# Designing a minibinder against a DnaA N-terminal domain

The target is a DnaA N-terminal domain-containing protein from Calidifontibacillus erzurumensis.

Target sequence: MEKTNAKKAGTCVLYSIQKGAIDSKELQQLWTKVQNHLENQLSKQSYETWVKPTELLEINHFKRETIIAVPNEFAQDWLQSRYTKIFKEALYNVTNCCFRVIFVERKEAES

Starting binder sequence: SNNLSEAEKSAIWQILIQEAQGIYKALKAIRRSGDTSPAARRRIKALKRDAKIVRKALHKLAKIKDSEQIAIFAQNFMDVVRQQ

In silico complex, binder last:
């Protein structure tokens, strides 16, 4: 049975209670809301280059951290330098919680 | 860095040009307005910090693309920013 009681408004506690039960659909739904918020604030090209390729890998209420996958090292450096604040503000807008944002490069395994 | 596609490099190049042009236009607008208020001075300082970030990204892209064109653009951009 999929979890139906994730609540949007006003309590970081909901994510803490559901830490071990948050499924990929709920992470994806949360991230879509964050991305939509950012899309409204950025040019189309900036959104498509820096935000659209991102994926929320983990949200940790206890540490107040989000881990965000990015497509390459250049994007990792750029987002850390220029987009940390706007991502934190978007997360606050959606979750009502202040999170640190950690950008990690999505790497493919080499044979 | 070494895993950027040609399409990614091109999109990043265009974005960095637009970012640099936006910073220059914003600095020029404040200069033309004659606004010397504390808020304007804080805005100028923030724009110059943003310019340094964009310059670093341009130099990184210039090395990835092995491109003198991008390196020259970055140098010219910072020269113009320092004049503001």
């Amino acid at each position: 049975m999929e979890k139906t009681n994730a609540k949007k408004a006003g309590t970081c506690v909901l994510y803490s209670i559901q830490k071990g039960a948050i499924d990929s659909k709920e992470l994806q739904q949360l991230w879509t809301k964050v991305q939509n918020h950012l899309e409204n604030q950025l040019s189309k090209q900036s959104y498509e280059t820096w935000v659209k390729p991102t994926e929320l890998l983990e949200i940790n209420h206890f540490k107040r951290e989000t881990i965000i996958a990015v497509p390459n090292e250049f994007a990792q450096d750029w987002l850390q330098s220029r987009y940390t604040k706007i991502f934190k503000e978007a997360l606050y807008n959606v979750t009502n919680c202040c999170f640190r944002v950690i950008f990690v490069e999505r790497k493919e395994a080499e044979s | 860095s070494n895993n950027l596609s040609e399409a990614e490099k091109s999109a990043i190049w265009q974005i960095l040009i637009q970012e640099a042009q936006g910073i220059y236009k914003a600095l020029k607008a404040i200069r033309r307005s004659g606004d010397t208020s504390p808020a304007a001075r804080r805005r100028i300082k923030a724009l110059k910090r943003d310019a340094k970030i964009v310059r670093k990204a341009l130099h990184k892209l210039a090395k990835i693309k092995d491109s003198e064109q991008i390196a020259i653009f970055a140098q010219n951009f910072m020269d113009v920013v320092r004049q503001q």

All structures and changes in binding here are computed predictions, not laboratory measurements.

## Design 1: I15G/Q18N/E19D

Should I15G/Q18N/E19D be considered a gain-of-binding variant of the starting binder, our initial reference?

No, it is predicted to lose binding. In the reference's first helix, I15 rests against target Q45, T49 and W50, Q18 hydrogen-bonds to target Q45, and E19 meets target W78 and forms a salt bridge with R82. With all three shortened, the binder cannot be placed reliably. Lost reach or a helix loosened by glycine could be responsible, but the effects cannot be separated.

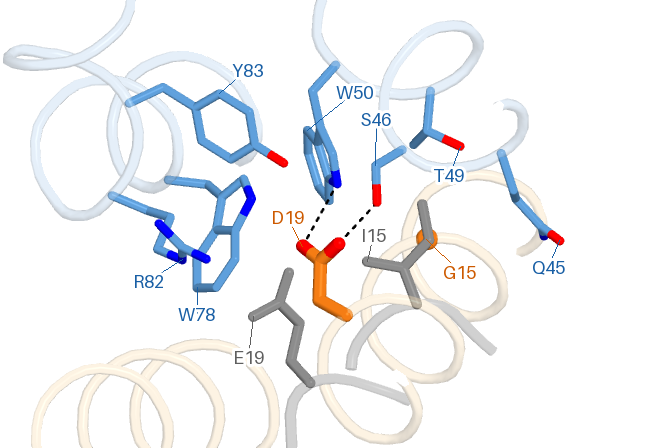
E19D and I15G near target Q45, T49, W50, W78 and R82, with old side chains gray, new ones orange and target residues blue. The close-ups each come from a single predicted structure, whose polar contacts are dashed; some don't hold up in repeat predictions, and the text doesn't count them.

## Design 2: I15L/I53K/L61G

Is binding to the target worse or better with I15L/I53K/L61G?

Worse, by prediction, so the starting binder remains the reference. Besides reshaping binder I15, this design replaces two hydrophobic residues of the second helix: I53, which lies against target R82, and L61, which meets target F74. No dependable complex emerges. Stripping the leucine from beside an aromatic ring is a plausible cost, though any of the three mutations may contribute.

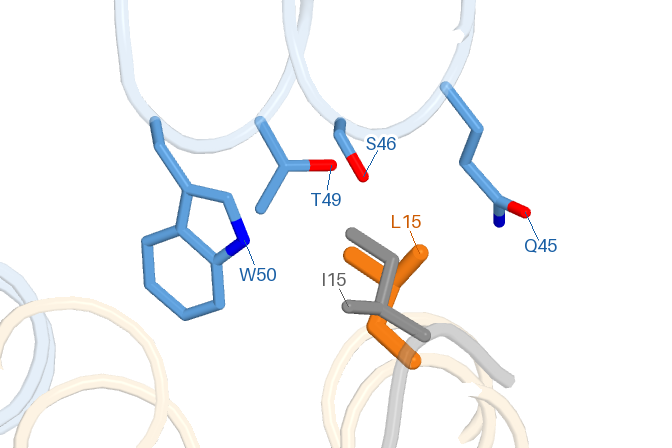
I15L laid onto the reference's pose, beside target Q45, S46, T49 and W50.

## Design 3: I12Y

Does I12Y give the target a stronger partner than the reference?

Yes, a far stronger predicted partner. On the binder's first helix, I12 touches target W50 and F74. Tyrosine keeps both contacts, reaches target T49 and hydrogen-bonds to N72, while binder E8 gains its own hydrogen bond to N72. A ring tipped with a hydroxyl seems well suited to this aromatic patch with a polar edge. This design becomes the reference.

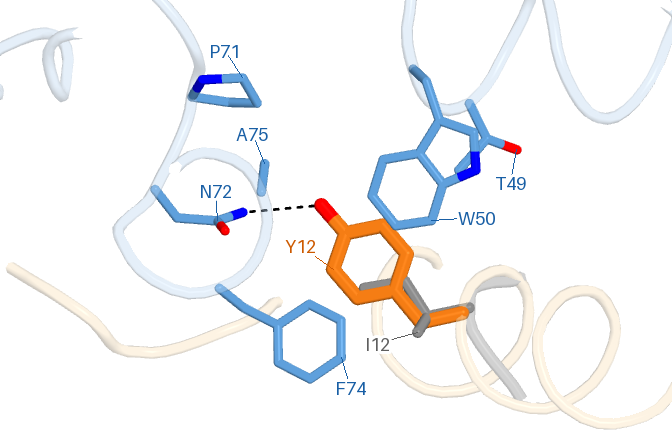
I12Y among target T49, W50, N72 and F74.

## Design 4: L4A/Y12A/L16Y

Does L4A/Y12A/L16Y help or harm binding?

It greatly harms predicted binding and is set aside. In the reference, binder loop residue L4 touches target N72 and F74, Y12 makes the contacts just described, and first-helix L16 sits against target W78. The variant has no reliable placement. The alanines probably remove too much contact surface, and tyrosine may crowd position 16, but their separate costs are unknown.

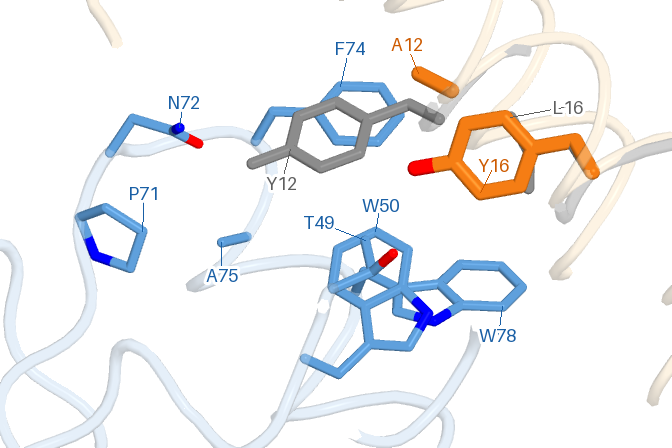
Y12A and L16Y laid onto the reference's pose, near target T49, W50, N72, F74 and W78.

## Design 5: E19T

Does E19T make this a better or a worse binder?

A far worse binder in the prediction, so E19 stays. This first-helix glutamate lies against target W78 and pairs its negative charge with target R82, whereas the short, neutral threonine only grazes them. New contacts from binder I15 to target S46 and binder L16 to target F74 do not compensate. The position appears to need glutamate's reach, its charge or both.

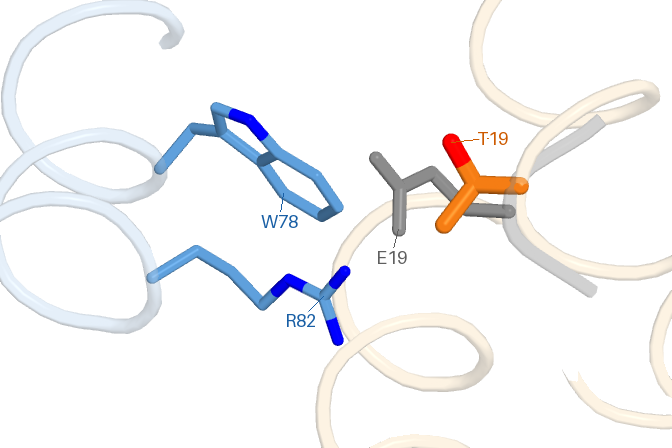
E19T beside target W78 and R82.

## Design 6: I15A

Should I15A be considered a gain-of-binding variant?

Yes, it is predicted to gain binding. On the first helix, alanine retains isoleucine's contacts with target T49 and W50 but gives up Q45. Binder Q18 trades its hydrogen bond to target Q45 for bonds to S43 and S46, and binder L16 reaches target F74. A small, helix-favoring side chain may let its neighbors settle more comfortably. The reference now carries I12Y/I15A.

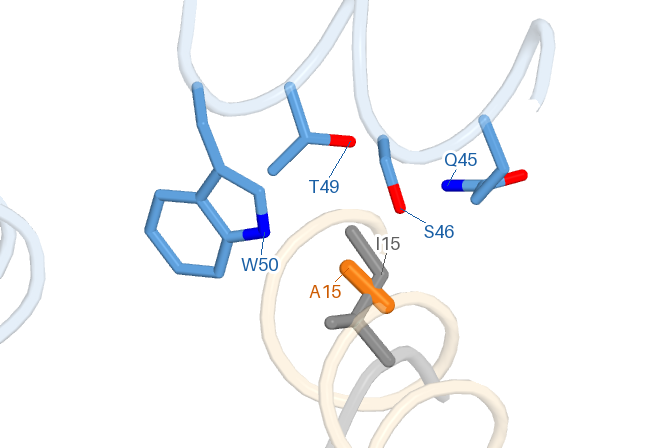
I15A facing target Q45, S46, T49 and W50.

## Design 7: S1V

Is binding worse or better with S1V?

Neither; predicted binding is essentially unchanged. S1, at the tip of the binder's opening loop, touches target E73, while valine only brushes it. Chain ends are often mobile, which may explain why this contact seems to matter little. The reference keeps its serine.

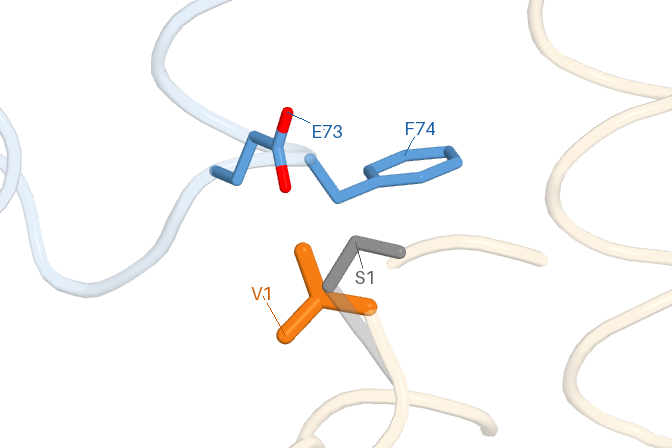
S1V near target E73 and F74.

## Design 8: S1R/Y12W/L61Y

Would the target find a stronger partner in S1R/Y12W/L61Y than in the reference?

No, a much weaker one is predicted, and the mutations are dropped. The variant cannot be positioned with confidence, so only the old contacts offer clues. Tryptophan lacks the hydroxyl that binder Y12 offers target N72, and tyrosine may be too bulky where binder L61 meets target F74. Arginine could in principle pair with target E73, but its own effect is unresolved.

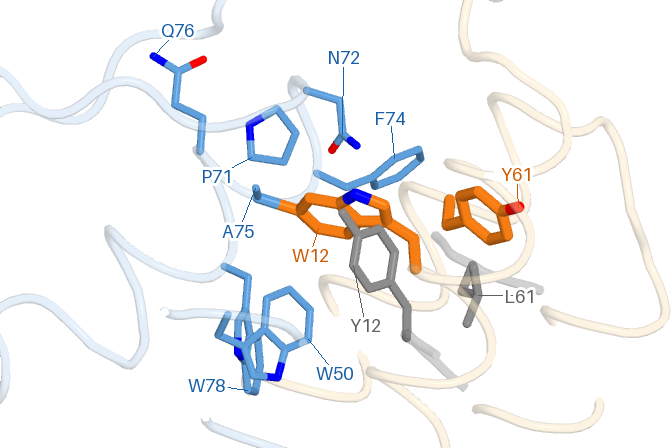
Y12W and L61Y with target W50, N72, F74 and W78.

## Design 9: E8Q

Put plainly, does E8Q help or harm binding?

Neither, really, according to the prediction. E8, on the binder's first helix, hydrogen-bonds to target N72, while glutamine makes only glancing contact with target P71 and N72. Both that bond and the negative charge therefore look dispensable here. With nothing gained, the reference retains E8.

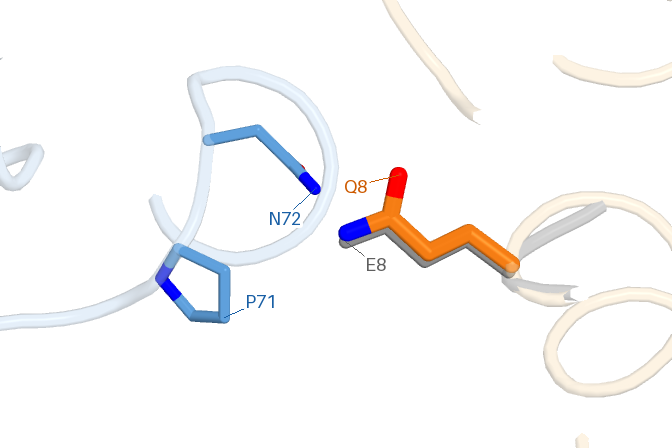
E8Q beside target P71 and N72.

## Design 10: L4F

Does L4F turn the reference into a better or a worse binder?

A worse binder, as modelled, so L4 stays. Phenylalanine in the opening loop touches target N72 and F74 just as leucine does, but binder E8 loses its hydrogen bond to N72. Since E8Q gives up that bond without evident cost, its loss is an unconvincing explanation. The rigid ring may fit less well, though the contacts do not establish this.

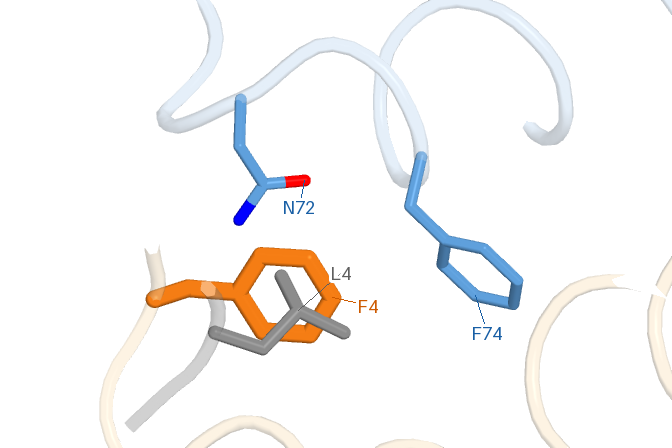
L4F against target N72 and F74.

## Design 11: E19K/I23V/L61A

Does E19K/I23V/L61A count as a gain-of-binding variant?

No, it suffers a large predicted loss and is discarded. The binder sits differently, with none of the mutated residues in steady contact. Lysine puts a positive charge where binder E19 pairs with target R82 and hydrogen-bonds to Y83, and alanine shortens the side chain that meets target F74. These seem likelier causes than trimming first-helix I23, which only skims target R82, but this design isolates none of them.

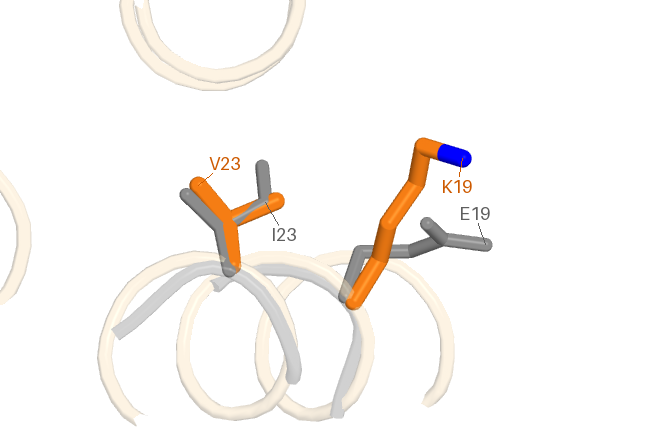
E19K and I23V, with the old binder laid onto the new pose and no target residue close enough to draw.

## Design 12: Y12F

Is binding to the target worse or better with Y12F?

Far worse in the prediction, so tyrosine stays. Phenylalanine still touches target T49, W50, N72 and F74, but cannot make the hydrogen bond to N72. Binder E8 also loses its bond there, and binder L4 and I64 lose contact with target F74. A new backbone hydrogen bond between binder A11 and target Q45 does not make up the difference. Only a hydroxyl is removed, suggesting that it helps align this whole region.

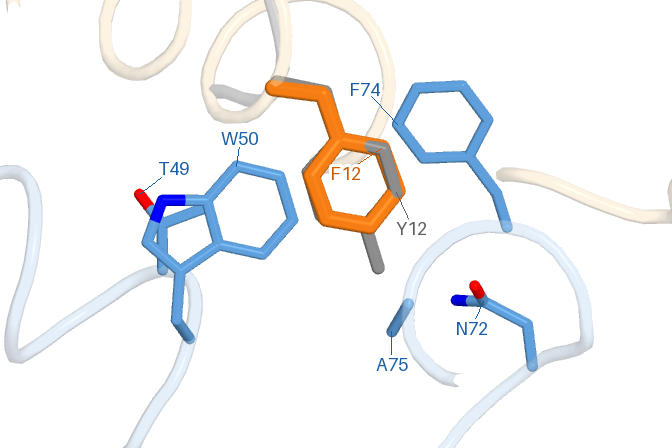
Y12F among target T49, W50, N72 and F74.

## Design 13: Y12I

Does Y12I offer the target a stronger partner than the reference?

No, a weaker one is expected, and the reference stands. Restoring isoleucine preserves contact with target W50 and F74 but gives up T49 and the bond to N72. Hydrogen bonds from binder E8 to target N72 and binder Q18 to target S46 also vanish, while binder A11 and Q14 pick up target Q45. This again points to tyrosine's hydroxyl, although the contacts leave unclear why isoleucine costs less than phenylalanine.

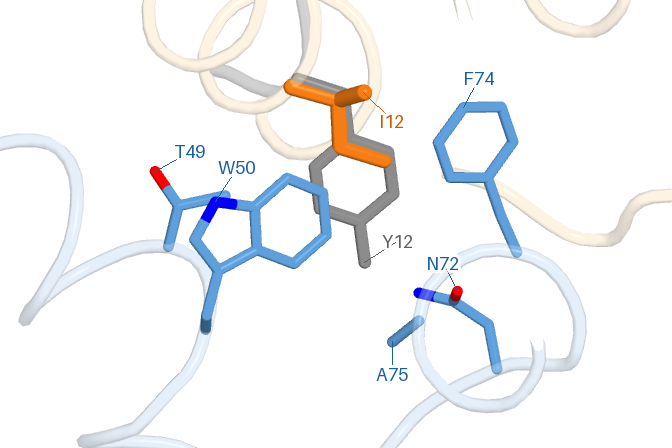
Y12I among target T49, W50, N72 and F74.

## Design 14: D50K

Is D50K a help or a harm to binding?

It does great harm to predicted binding, so D50 is kept. From the binder's second helix, this aspartate forms a salt bridge with target R82, the same arginine that binder E19 engages. With lysine, no trustworthy arrangement of the complex is found. The likely reason is that reversing the charge turns attraction into repulsion.

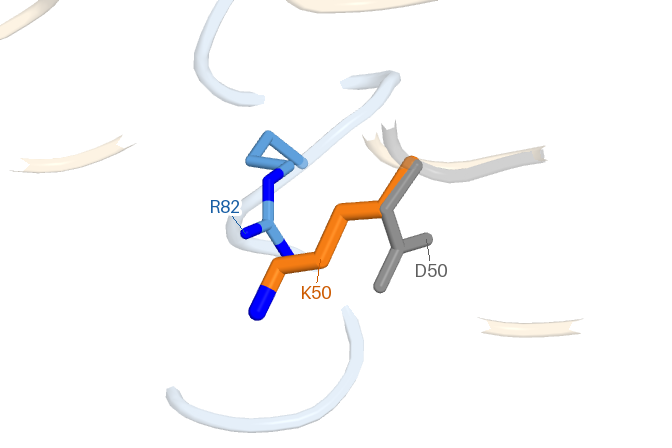
D50K laid onto the reference's pose, next to target R82.

## Design 15: Q14P/Q18E/D79E

Does Q14P/Q18E/D79E make a better or a worse binder?

A better binder, by prediction. On the first helix, Q14 hardly reaches target Q45, whereas P14 forms a backbone hydrogen bond with it. Binder E18 keeps glutamine's bonds to target S43 and S46 and adds Q45, plausibly because a carboxylate readily accepts hydrogen bonds. Binder I53 also gains target S81. Position 79, on the third helix, has no lasting target contact before or after. No single mutation can be credited, and all three join the reference.

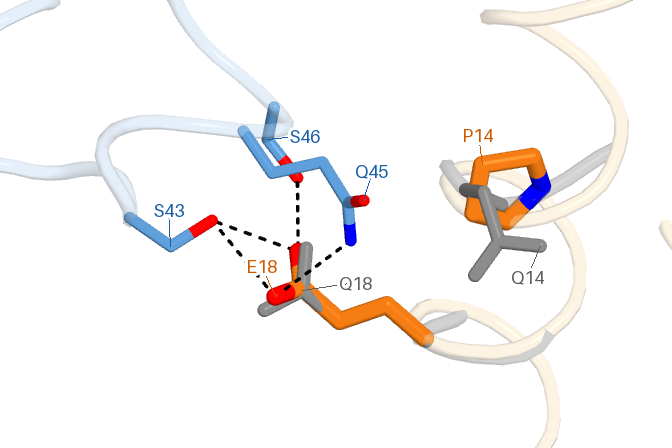
Q18E and Q14P beside target S43, Q45 and S46.

## Design 16: L61T

Should L61T be considered a gain-of-binding variant?

No, its computed binding falls sharply, and L61 stays. Threonine on the second helix still touches target F74, but is smaller and more polar, so it probably covers the ring poorly. Elsewhere, binder L4 and E8 lose target N72, and binder P14 loses its bond to target Q45. Added contacts from binder A15 and E18 to target Q45, and binder A57 to target F74, suggest a shifted fit.

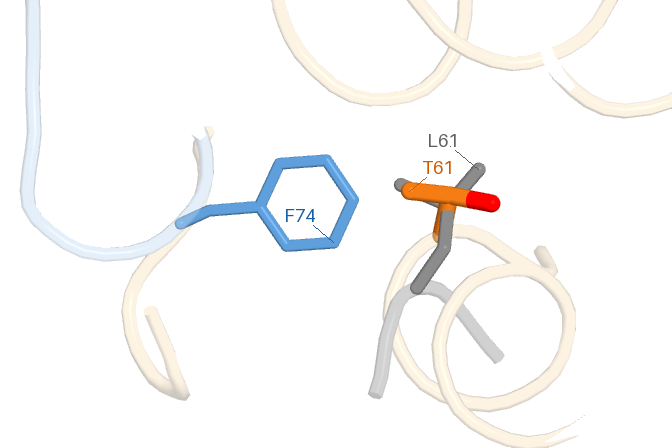
L61T against target F74.

## Design 17: L16N/E18D/E19A

Is binding worse or better with L16N/E18D/E19A?

Much worse, as predicted, leaving the reference unchanged. No reliable complex is obtained. Along the first helix, polar asparagine replaces a leucine nestled among target W50, F74 and W78, and aspartate shortens the reach toward target S43, Q45 and S46. Alanine removes the carboxylate that engages target R82 and Y83. E19T makes that last change a reasonable suspect, but all three could hurt.

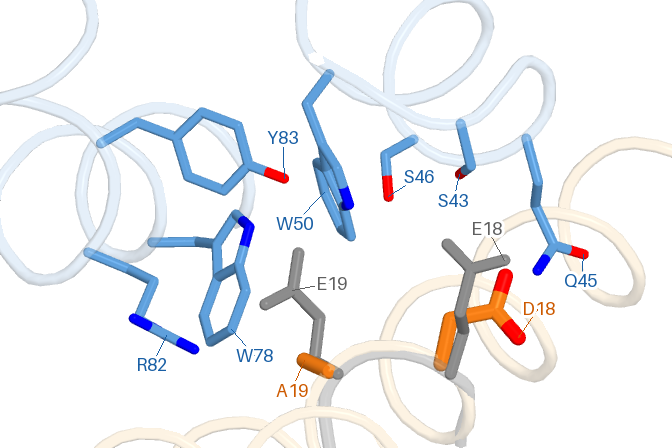
E19A and E18D laid onto the reference's pose, near target S43, Q45, S46, W78, R82 and Y83.

## Design 18: N2K

Does N2K give the target a stronger partner than the reference?

No, the predicted partner is about equivalent, and the mutation is not kept. N2 in the binder's opening loop only brushes target E73. Although lysine could attract that glutamate, it makes no persistent target contact. As with S1V, the tip of the chain seems to contribute little.

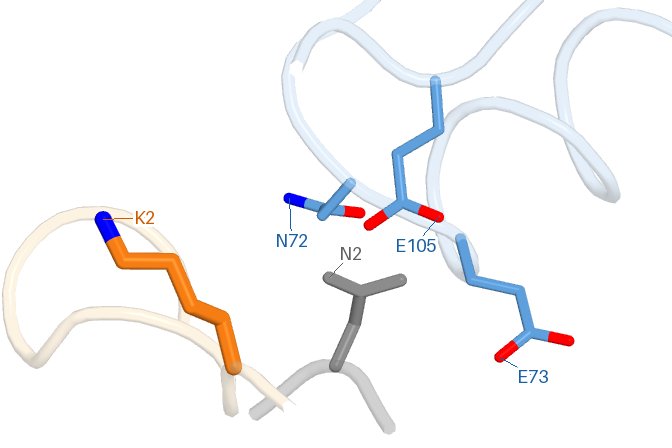
N2K with target N72, E73 and E105.

## Design 19: E19R

Does E19R help or harm binding?

It severely harms modelled binding, so glutamate remains. In the reference, binder E19 lies against target W78 and Y83, hydrogen-bonds to Y83 and forms the salt bridge with R82. The arginine variant has no dependable placement. Its side chain is long enough but would bring a positive charge up to target R82, supporting the inference that length alone is insufficient here.

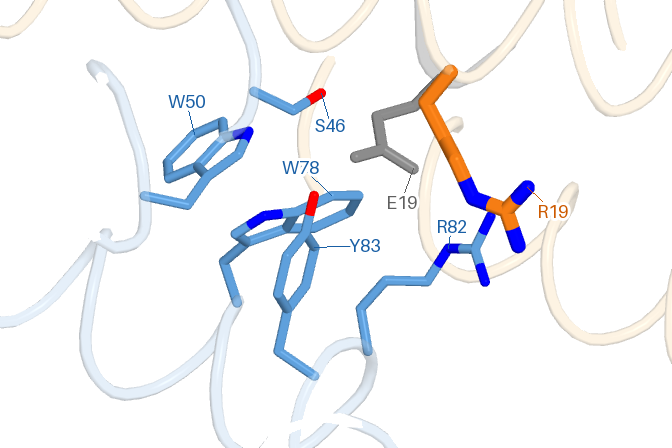
E19R laid onto the reference's pose, near target W50, W78, R82 and Y83.

## What the target wants from a binder

The best overall is design 15, which carries I12Y/Q14P/I15A/Q18E/D79E and is predicted to bind far better than the start.

Final binder sequence: SNNLSEAEKSAYWPALIEEAQGIYKALKAIRRSGDTSPAARRRIKALKRDAKIVRKALHKLAKIKDSEQIAIFAQNFMEVVRQQ

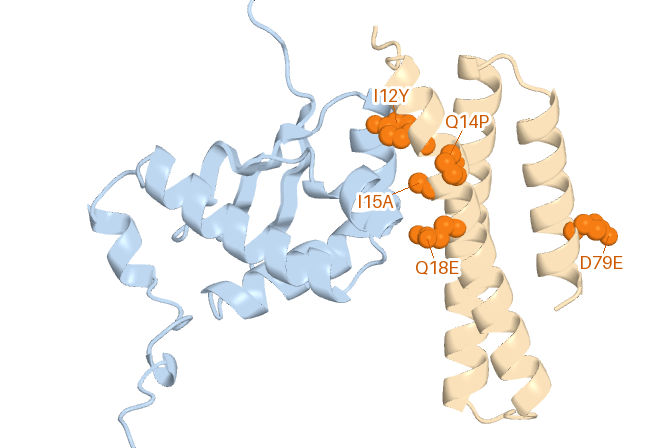
The whole final complex, with the target pale blue, the binder pale orange and side chains that differ from the start as orange spheres.

The predictions favor a binder whose first two helices cover the target's aromatic W50, F74 and W78. Tyrosine is the best residue tried at binder position 12, apparently because it combines ring packing with a hydrogen bond to target N72. Alanine is preferred to isoleucine at 15, and leucine to threonine at 61. Binder L16, I53, V54, A57 and I64 complete the hydrophobic face, and K60 pairs with target D77, though none of these is tested alone.

Around that face, the predictions favor acidic side chains: binder E19 and D50 for target R82, and possibly E18 for target S43, Q45 and S46. The evidence for E18 is shared with P14 and E79, which arrive alongside it.

The predictions argue against positive charges at binder positions 19 and 50, a short neutral residue at 19, loss of the hydroxyl at 12, a small polar residue at 61 and phenylalanine at 4. The single mutations tried at binder positions 1, 2 and 8 make little predicted difference.